Biochemist: The target is a CheW-like domain-containing protein from Micrococcales, with this sequence: MRWERLFEDLEAQWDADAQASRAAEVADRTRRERATVTLVDRLAVHRGKLAILLAGGQRVEGEPQEIGADFVVLAEHGRRHLVPLAAVVQITGLGGRSAGARQAARIRRFGLGYALRALARDRVAVVLEDLSGRSLTGTVDVVGADHLDLSEHPLDLPRRGEYVQGRRCLPLYALVCVSLG

The binder is a nanobody that starts as: QVQLVESGGGLVQPGGSLRLSCAASGFESIPADLIKMGWFRQAPGQGLEAVAAINVFTGLTYYADSVKGRFTISRDNSKNTLYLQMNSLRAEDTAVYYCAASSNGYFKEPEAIDYWGQGTLVTVSS

Structural biologist: Every structure and effect we discuss comes from computational prediction, not measurement.

Biochemist: Numbering straight along each chain, with no antibody scheme, what does D33F in the binder's CDR1 do?

Structural biologist: It scores below the starting design. Binder D33 has no consistent contact with the target, and the phenylalanine variant cannot be placed reliably. A small acid becomes a large hydrophobic ring, but the contacts don't explain the drop.

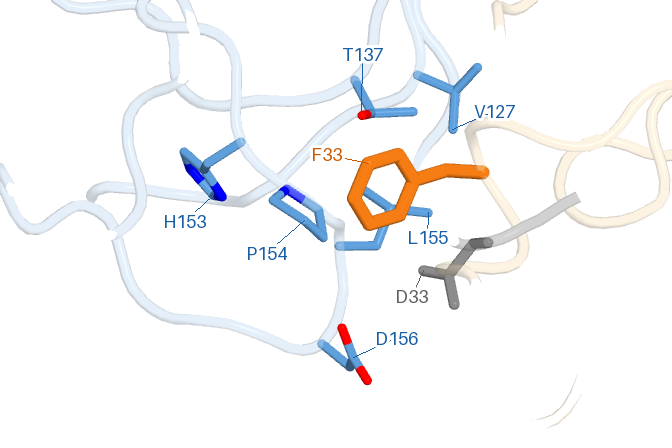
D33F laid onto the earlier pose, with the old side chain gray, the new one orange, and target residues including V127, T137 and L155 blue. Throughout, dashed lines are the polar contacts of just the one model drawn; only those that persist from model to model count as bonds in the text.

Biochemist: What about N55R, in CDR2?

Structural biologist: That is expected to hurt. Binder N55 hydrogen-bonds to target E129 and S135, while with arginine the binding arrangement is uncertain. Arginine might seem a natural partner for a glutamate, but it is probably too long for a place where a short amide already reaches.

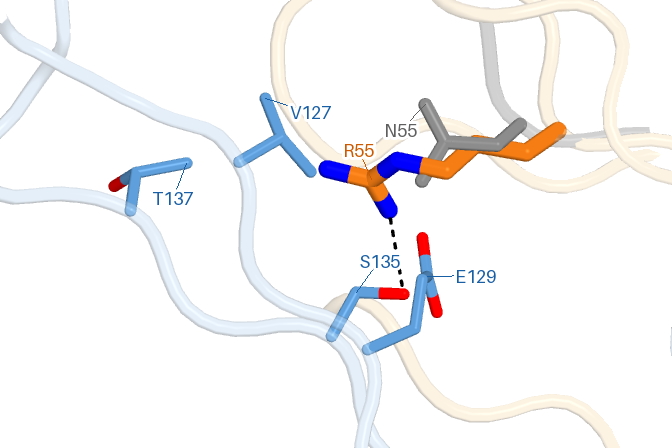
N55R with target V127, E129, S135 and T137.

Biochemist: And T58W, in the same loop?

Structural biologist: It also scores below the start. Binder T58 rests against target V127 and S179, and its backbone hydrogen-bonds to target R79. The tryptophan variant has no dependable placement, perhaps because its double ring needs more room than those strands leave.

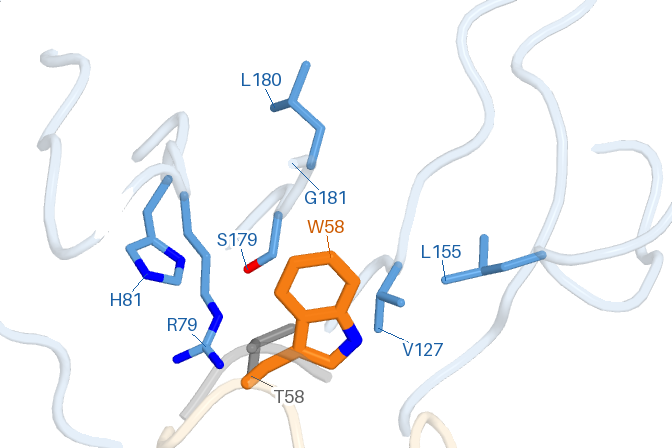
T58W among target residues including R79, V127 and S179.

Biochemist: How does G105L in CDR3 fare?

Structural biologist: Leucine is expected to hurt. Binder G105 makes a backbone-to-backbone hydrogen bond with target S135, and the variant's contacts are uncertain. Glycine has no side chain and takes backbone shapes that other residues resist, either of which may help the chains approach closely.

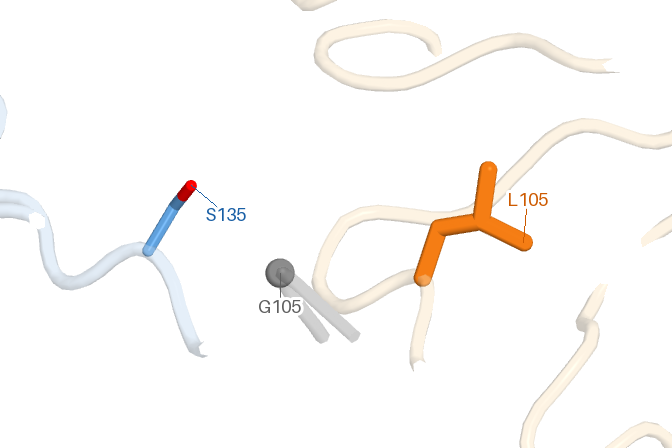
G105L laid onto the earlier pose, beside target S135.

Biochemist: What does G105Y do there?

Structural biologist: It scores far below the start. No trustworthy pose emerges, so I can't say whether the bond to target S135 survives. A rigid ring is plausibly even harder to accommodate than leucine where the backbones meet.

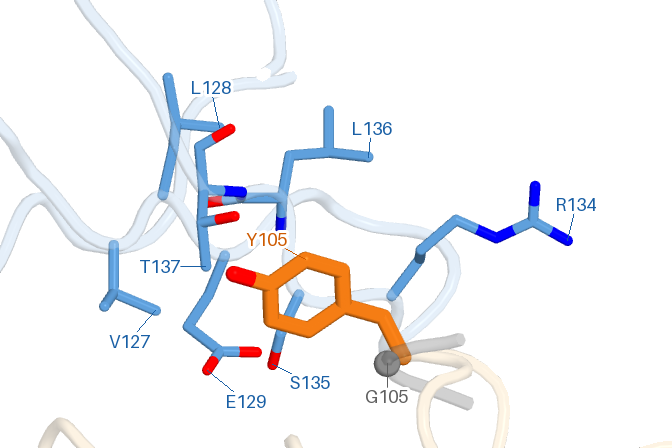
G105Y overlaid on the earlier pose, near target R134, S135 and L136.

Biochemist: Back in CDR2, how does T58Y compare?

Structural biologist: It falls below the starting design. Threonine's fit against target V127 and S179 gives way to an uncertain arrangement. Tyrosine keeps a hydroxyl but carries it much farther out, so that group alone seems a poor substitute for a compact shape.

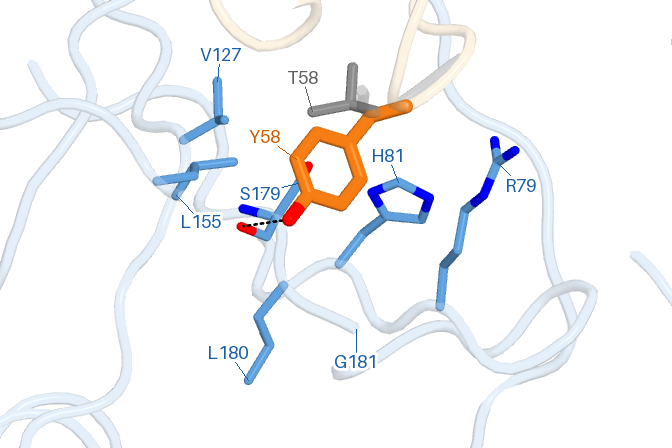
T58Y with nearby target residues including H81, V127 and S179.

Biochemist: And T58F?

Structural biologist: That too is expected to hurt, again with no reliable picture of what replaces threonine's contacts. Phenylalanine lacks tyrosine's hydroxyl yet fares similarly, which points to bulk as the aromatics' likely shared problem.

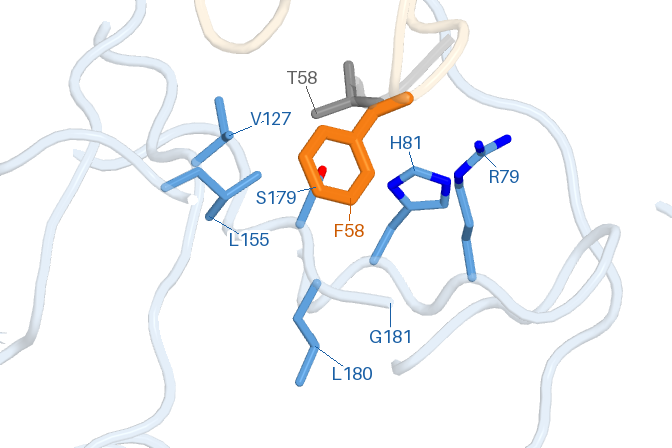
T58F near target R79, V127 and S179.

Biochemist: What happens with an acid, T58E?

Structural biologist: It scores far below the start, and its pose is unresolved. If it sat as threonine does, glutamate would bring a charge against hydrophobic target V127, and stripping water from a charged group is costly.

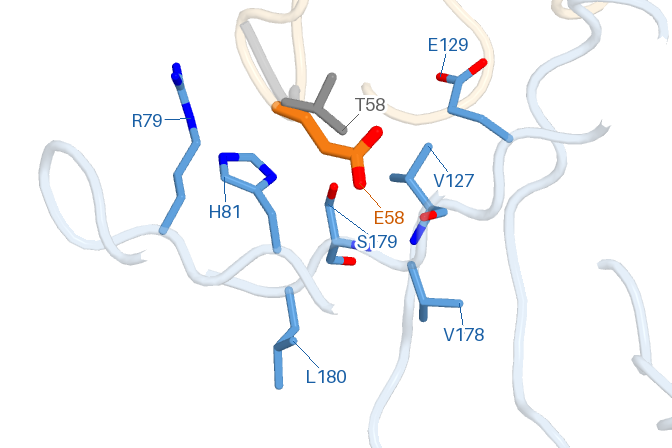
T58E laid onto the earlier pose, near target R79, V127, E129 and S179.

Biochemist: And with a base, T58R?

Structural biologist: Arginine is expected to hurt badly as well, and it too leaves the binder without a clear placement. Both charges fare worse than the aromatics, so I infer that the patch at target V127 and S179 prefers something small and neutral. The start remains the best design so far.

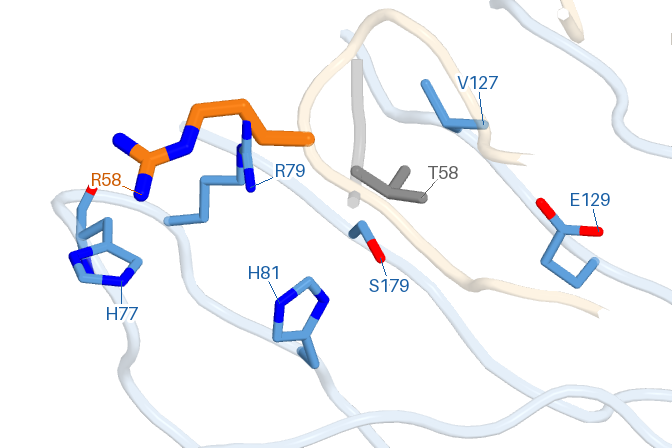
T58R overlaid on the earlier pose, near target R79, H81, V127 and E129.

Biochemist: What about L60I, also in CDR2?

Structural biologist: It scores above the start and is carried forward. Binder L60 lies against target Q58, V60, E129 and C177. Isoleucine keeps these contacts except E129, while binder K108 loses its hydrogen bond to the backbone of target G56. Branching closer to the backbone may suit this partly hydrophobic surface, though the contacts alone don't explain the gain.

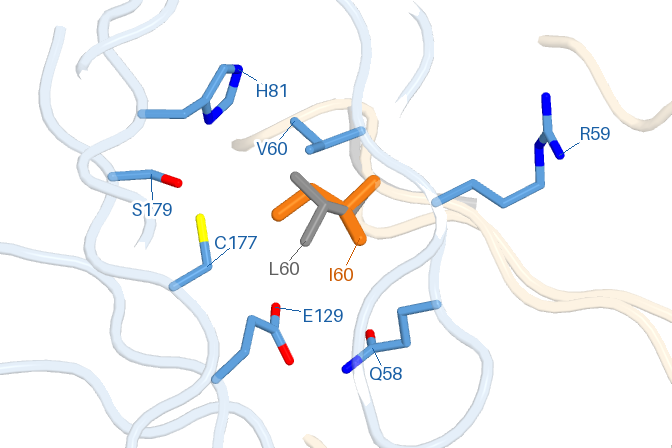
L60I with target residues including Q58, V60, E129 and C177.

Biochemist: On that background, what does L34K in CDR1 do?

Structural biologist: It is expected to help, making L34K/L60I the best design so far. Binder L34 has no lasting target contact, and lysine only grazes target Q165. Binder K108 regains its bond to target G56, while binder I60 loses contact with target Q58. Lysine may suit a position near solvent better than leucine, but that is tentative.

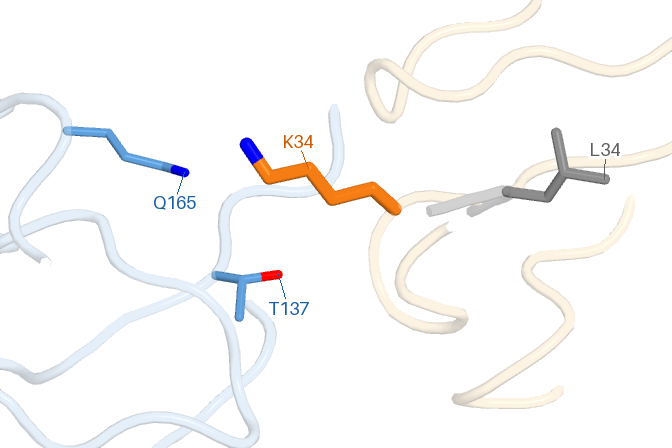
L34K with the old binder laid onto the new pose, beside target T137 and Q165.

Biochemist: How does G105T in CDR3 come out?

Structural biologist: Far below the best design so far. Threonine keeps glycine's backbone bond to target S135 and adds packing against target R134 and S135. However, binder N55 loses its hydrogen bond to that serine, and binder Y106 loses contact with target G133. Together with leucine and tyrosine, this suggests that a side chain here disturbs the surrounding fit.

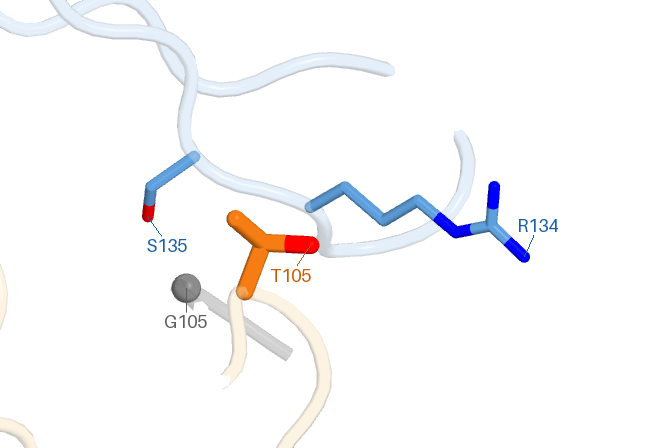
G105T beside target R134 and S135.

Biochemist: And K108L, farther along CDR3?

Structural biologist: It scores about level with the best design so far, so lysine stays. The hydrogen bond to the backbone of target G56 goes, and leucine merely brushes target S132 and G133. That bond seems to contribute little.

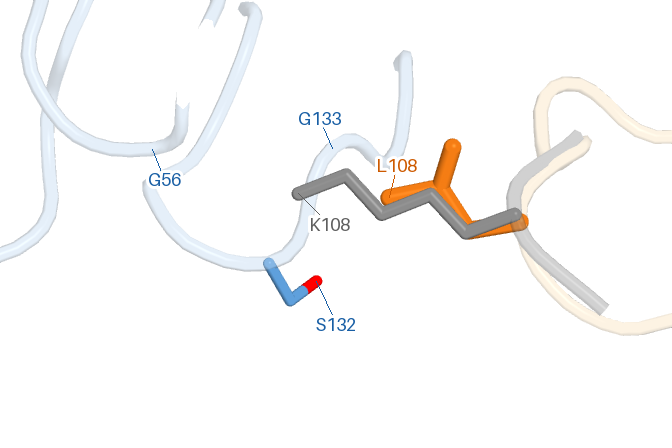
K108L with target G56, S132 and G133.

Biochemist: What is the effect of K36P, in CDR1?

Structural biologist: It is expected to hurt a great deal. Binder K36 forms a salt bridge with target E129 and hydrogen-bonds to target S135 and the G133 backbone. Proline holds none of these and may also distort the local backbone. Binder I60 regains contact with target Q58, and the backbone of binder N104 bonds to target R134, but these apparently cannot compensate.

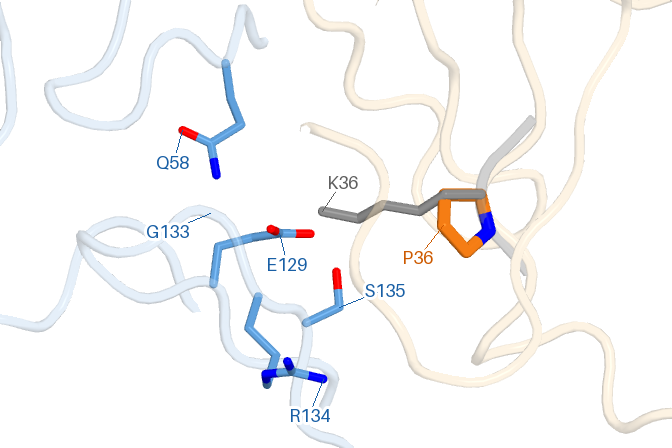
K36P near target E129, G133 and S135.

Biochemist: What about Y106D, in CDR3?

Structural biologist: That variant scores far below the best design so far. Binder Y106 lies against target G133 and R134. Aspartate trades that packing for a salt bridge with R134, and binder I60 again touches target Q58. A broad ring probably offers more here than a charge pair that must compete with water.

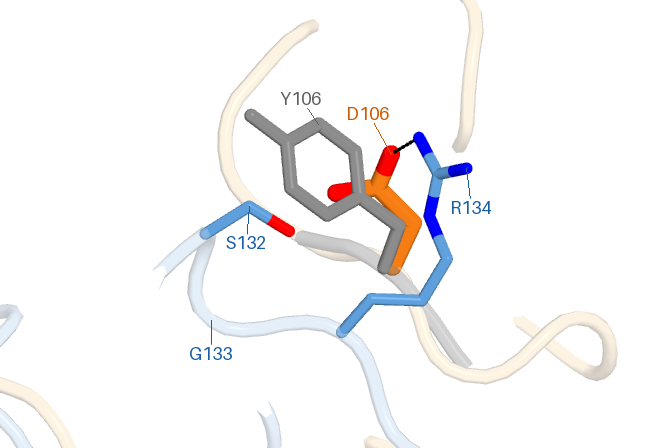
Y106D with target S132, G133 and R134.

Biochemist: How does N55V in CDR2 compare?

Structural biologist: Valine is expected to hurt. In the best design so far, binder N55 hydrogen-bonds to target S135, whereas valine's side chain cannot and only skims target E129 and S135. Taken with arginine, this suggests a need for something both short and polar.

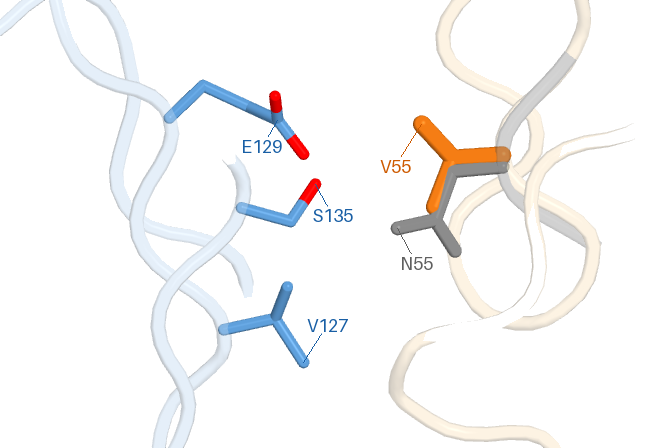
N55V beside target V127, E129 and S135.

Biochemist: And F57W, in the same loop?

Structural biologist: It scores above the best design so far and is kept. Binder F57 by now sits against target R79, V127 and L155, with its backbone hydrogen-bonded to R79. Tryptophan preserves all that and extends to target S179, L180 and G181. Its larger ring probably covers surface that phenylalanine cannot reach.

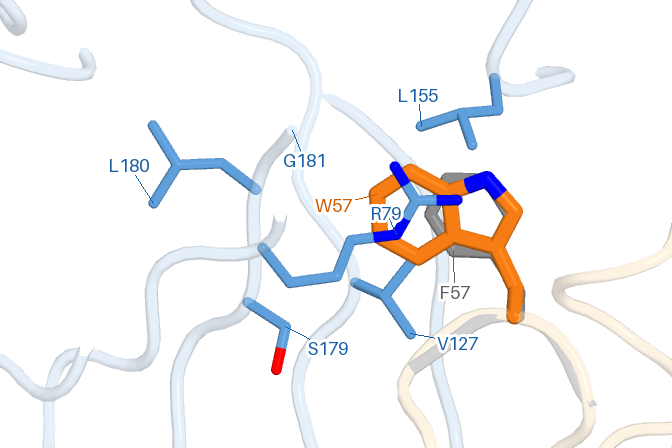
F57W with target R79, V127, L155, S179, L180 and G181.

Biochemist: Which design ranks highest overall?

Structural biologist: The one with the mutations L34K/F57W/L60I, which scores far above the start and has a confidently predicted interface. Its sequence is: QVQLVESGGGLVQPGGSLRLSCAASGFESIPADKIKMGWFRQAPGQGLEAVAAINVWTGITYYADSVKGRFTISRDNSKNTLYLQMNSLRAEDTAVYYCAASSNGYFKEPEAIDYWGQGTLVTVSS

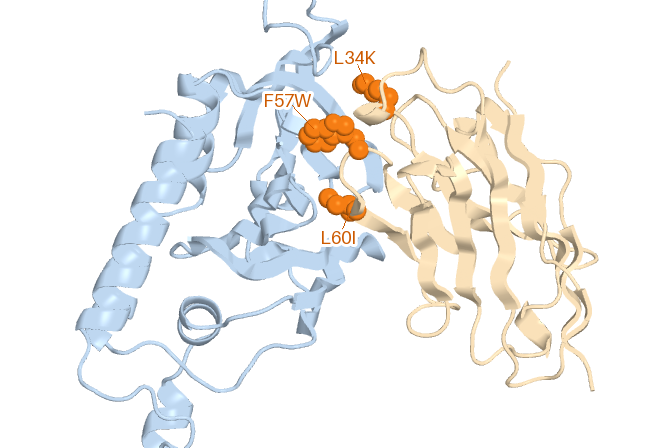
The whole final complex, with the target pale blue, the binder pale orange and the side chains that differ from the start as orange spheres.

Biochemist: So what does this target want from a binder?

Structural biologist: The predictions favor a CDR2 shaped closely to the target's strands. That means a large aromatic at binder position 57, spanning target V127, L155 and the C-terminal residues, a compact neutral threonine at 58, and a branched hydrophobic isoleucine at 60, against target V60 and C177. Alongside them, binder T61 and framework Y63 pair their backbones with target R59 and G57, though no variant tests those positions.

Around target E129 and the stretch from G133 to S135, they favor lysine at binder position 36 for its salt bridge and hydrogen bonds, a short polar asparagine at 55, glycine at 105 and tyrosine's ring at 106. Binder D33, which hydrogen-bonds to target T137 in the final design, is preferred over phenylalanine. Lysine is preferred over leucine at binder position 34, while 108 accepts either.

For predicted binding, the things to avoid in the binder are bulk or charge at 58, a side chain at 105, a long or nonpolar residue at 55, proline at 36, and trading the ring at 106 for an acid.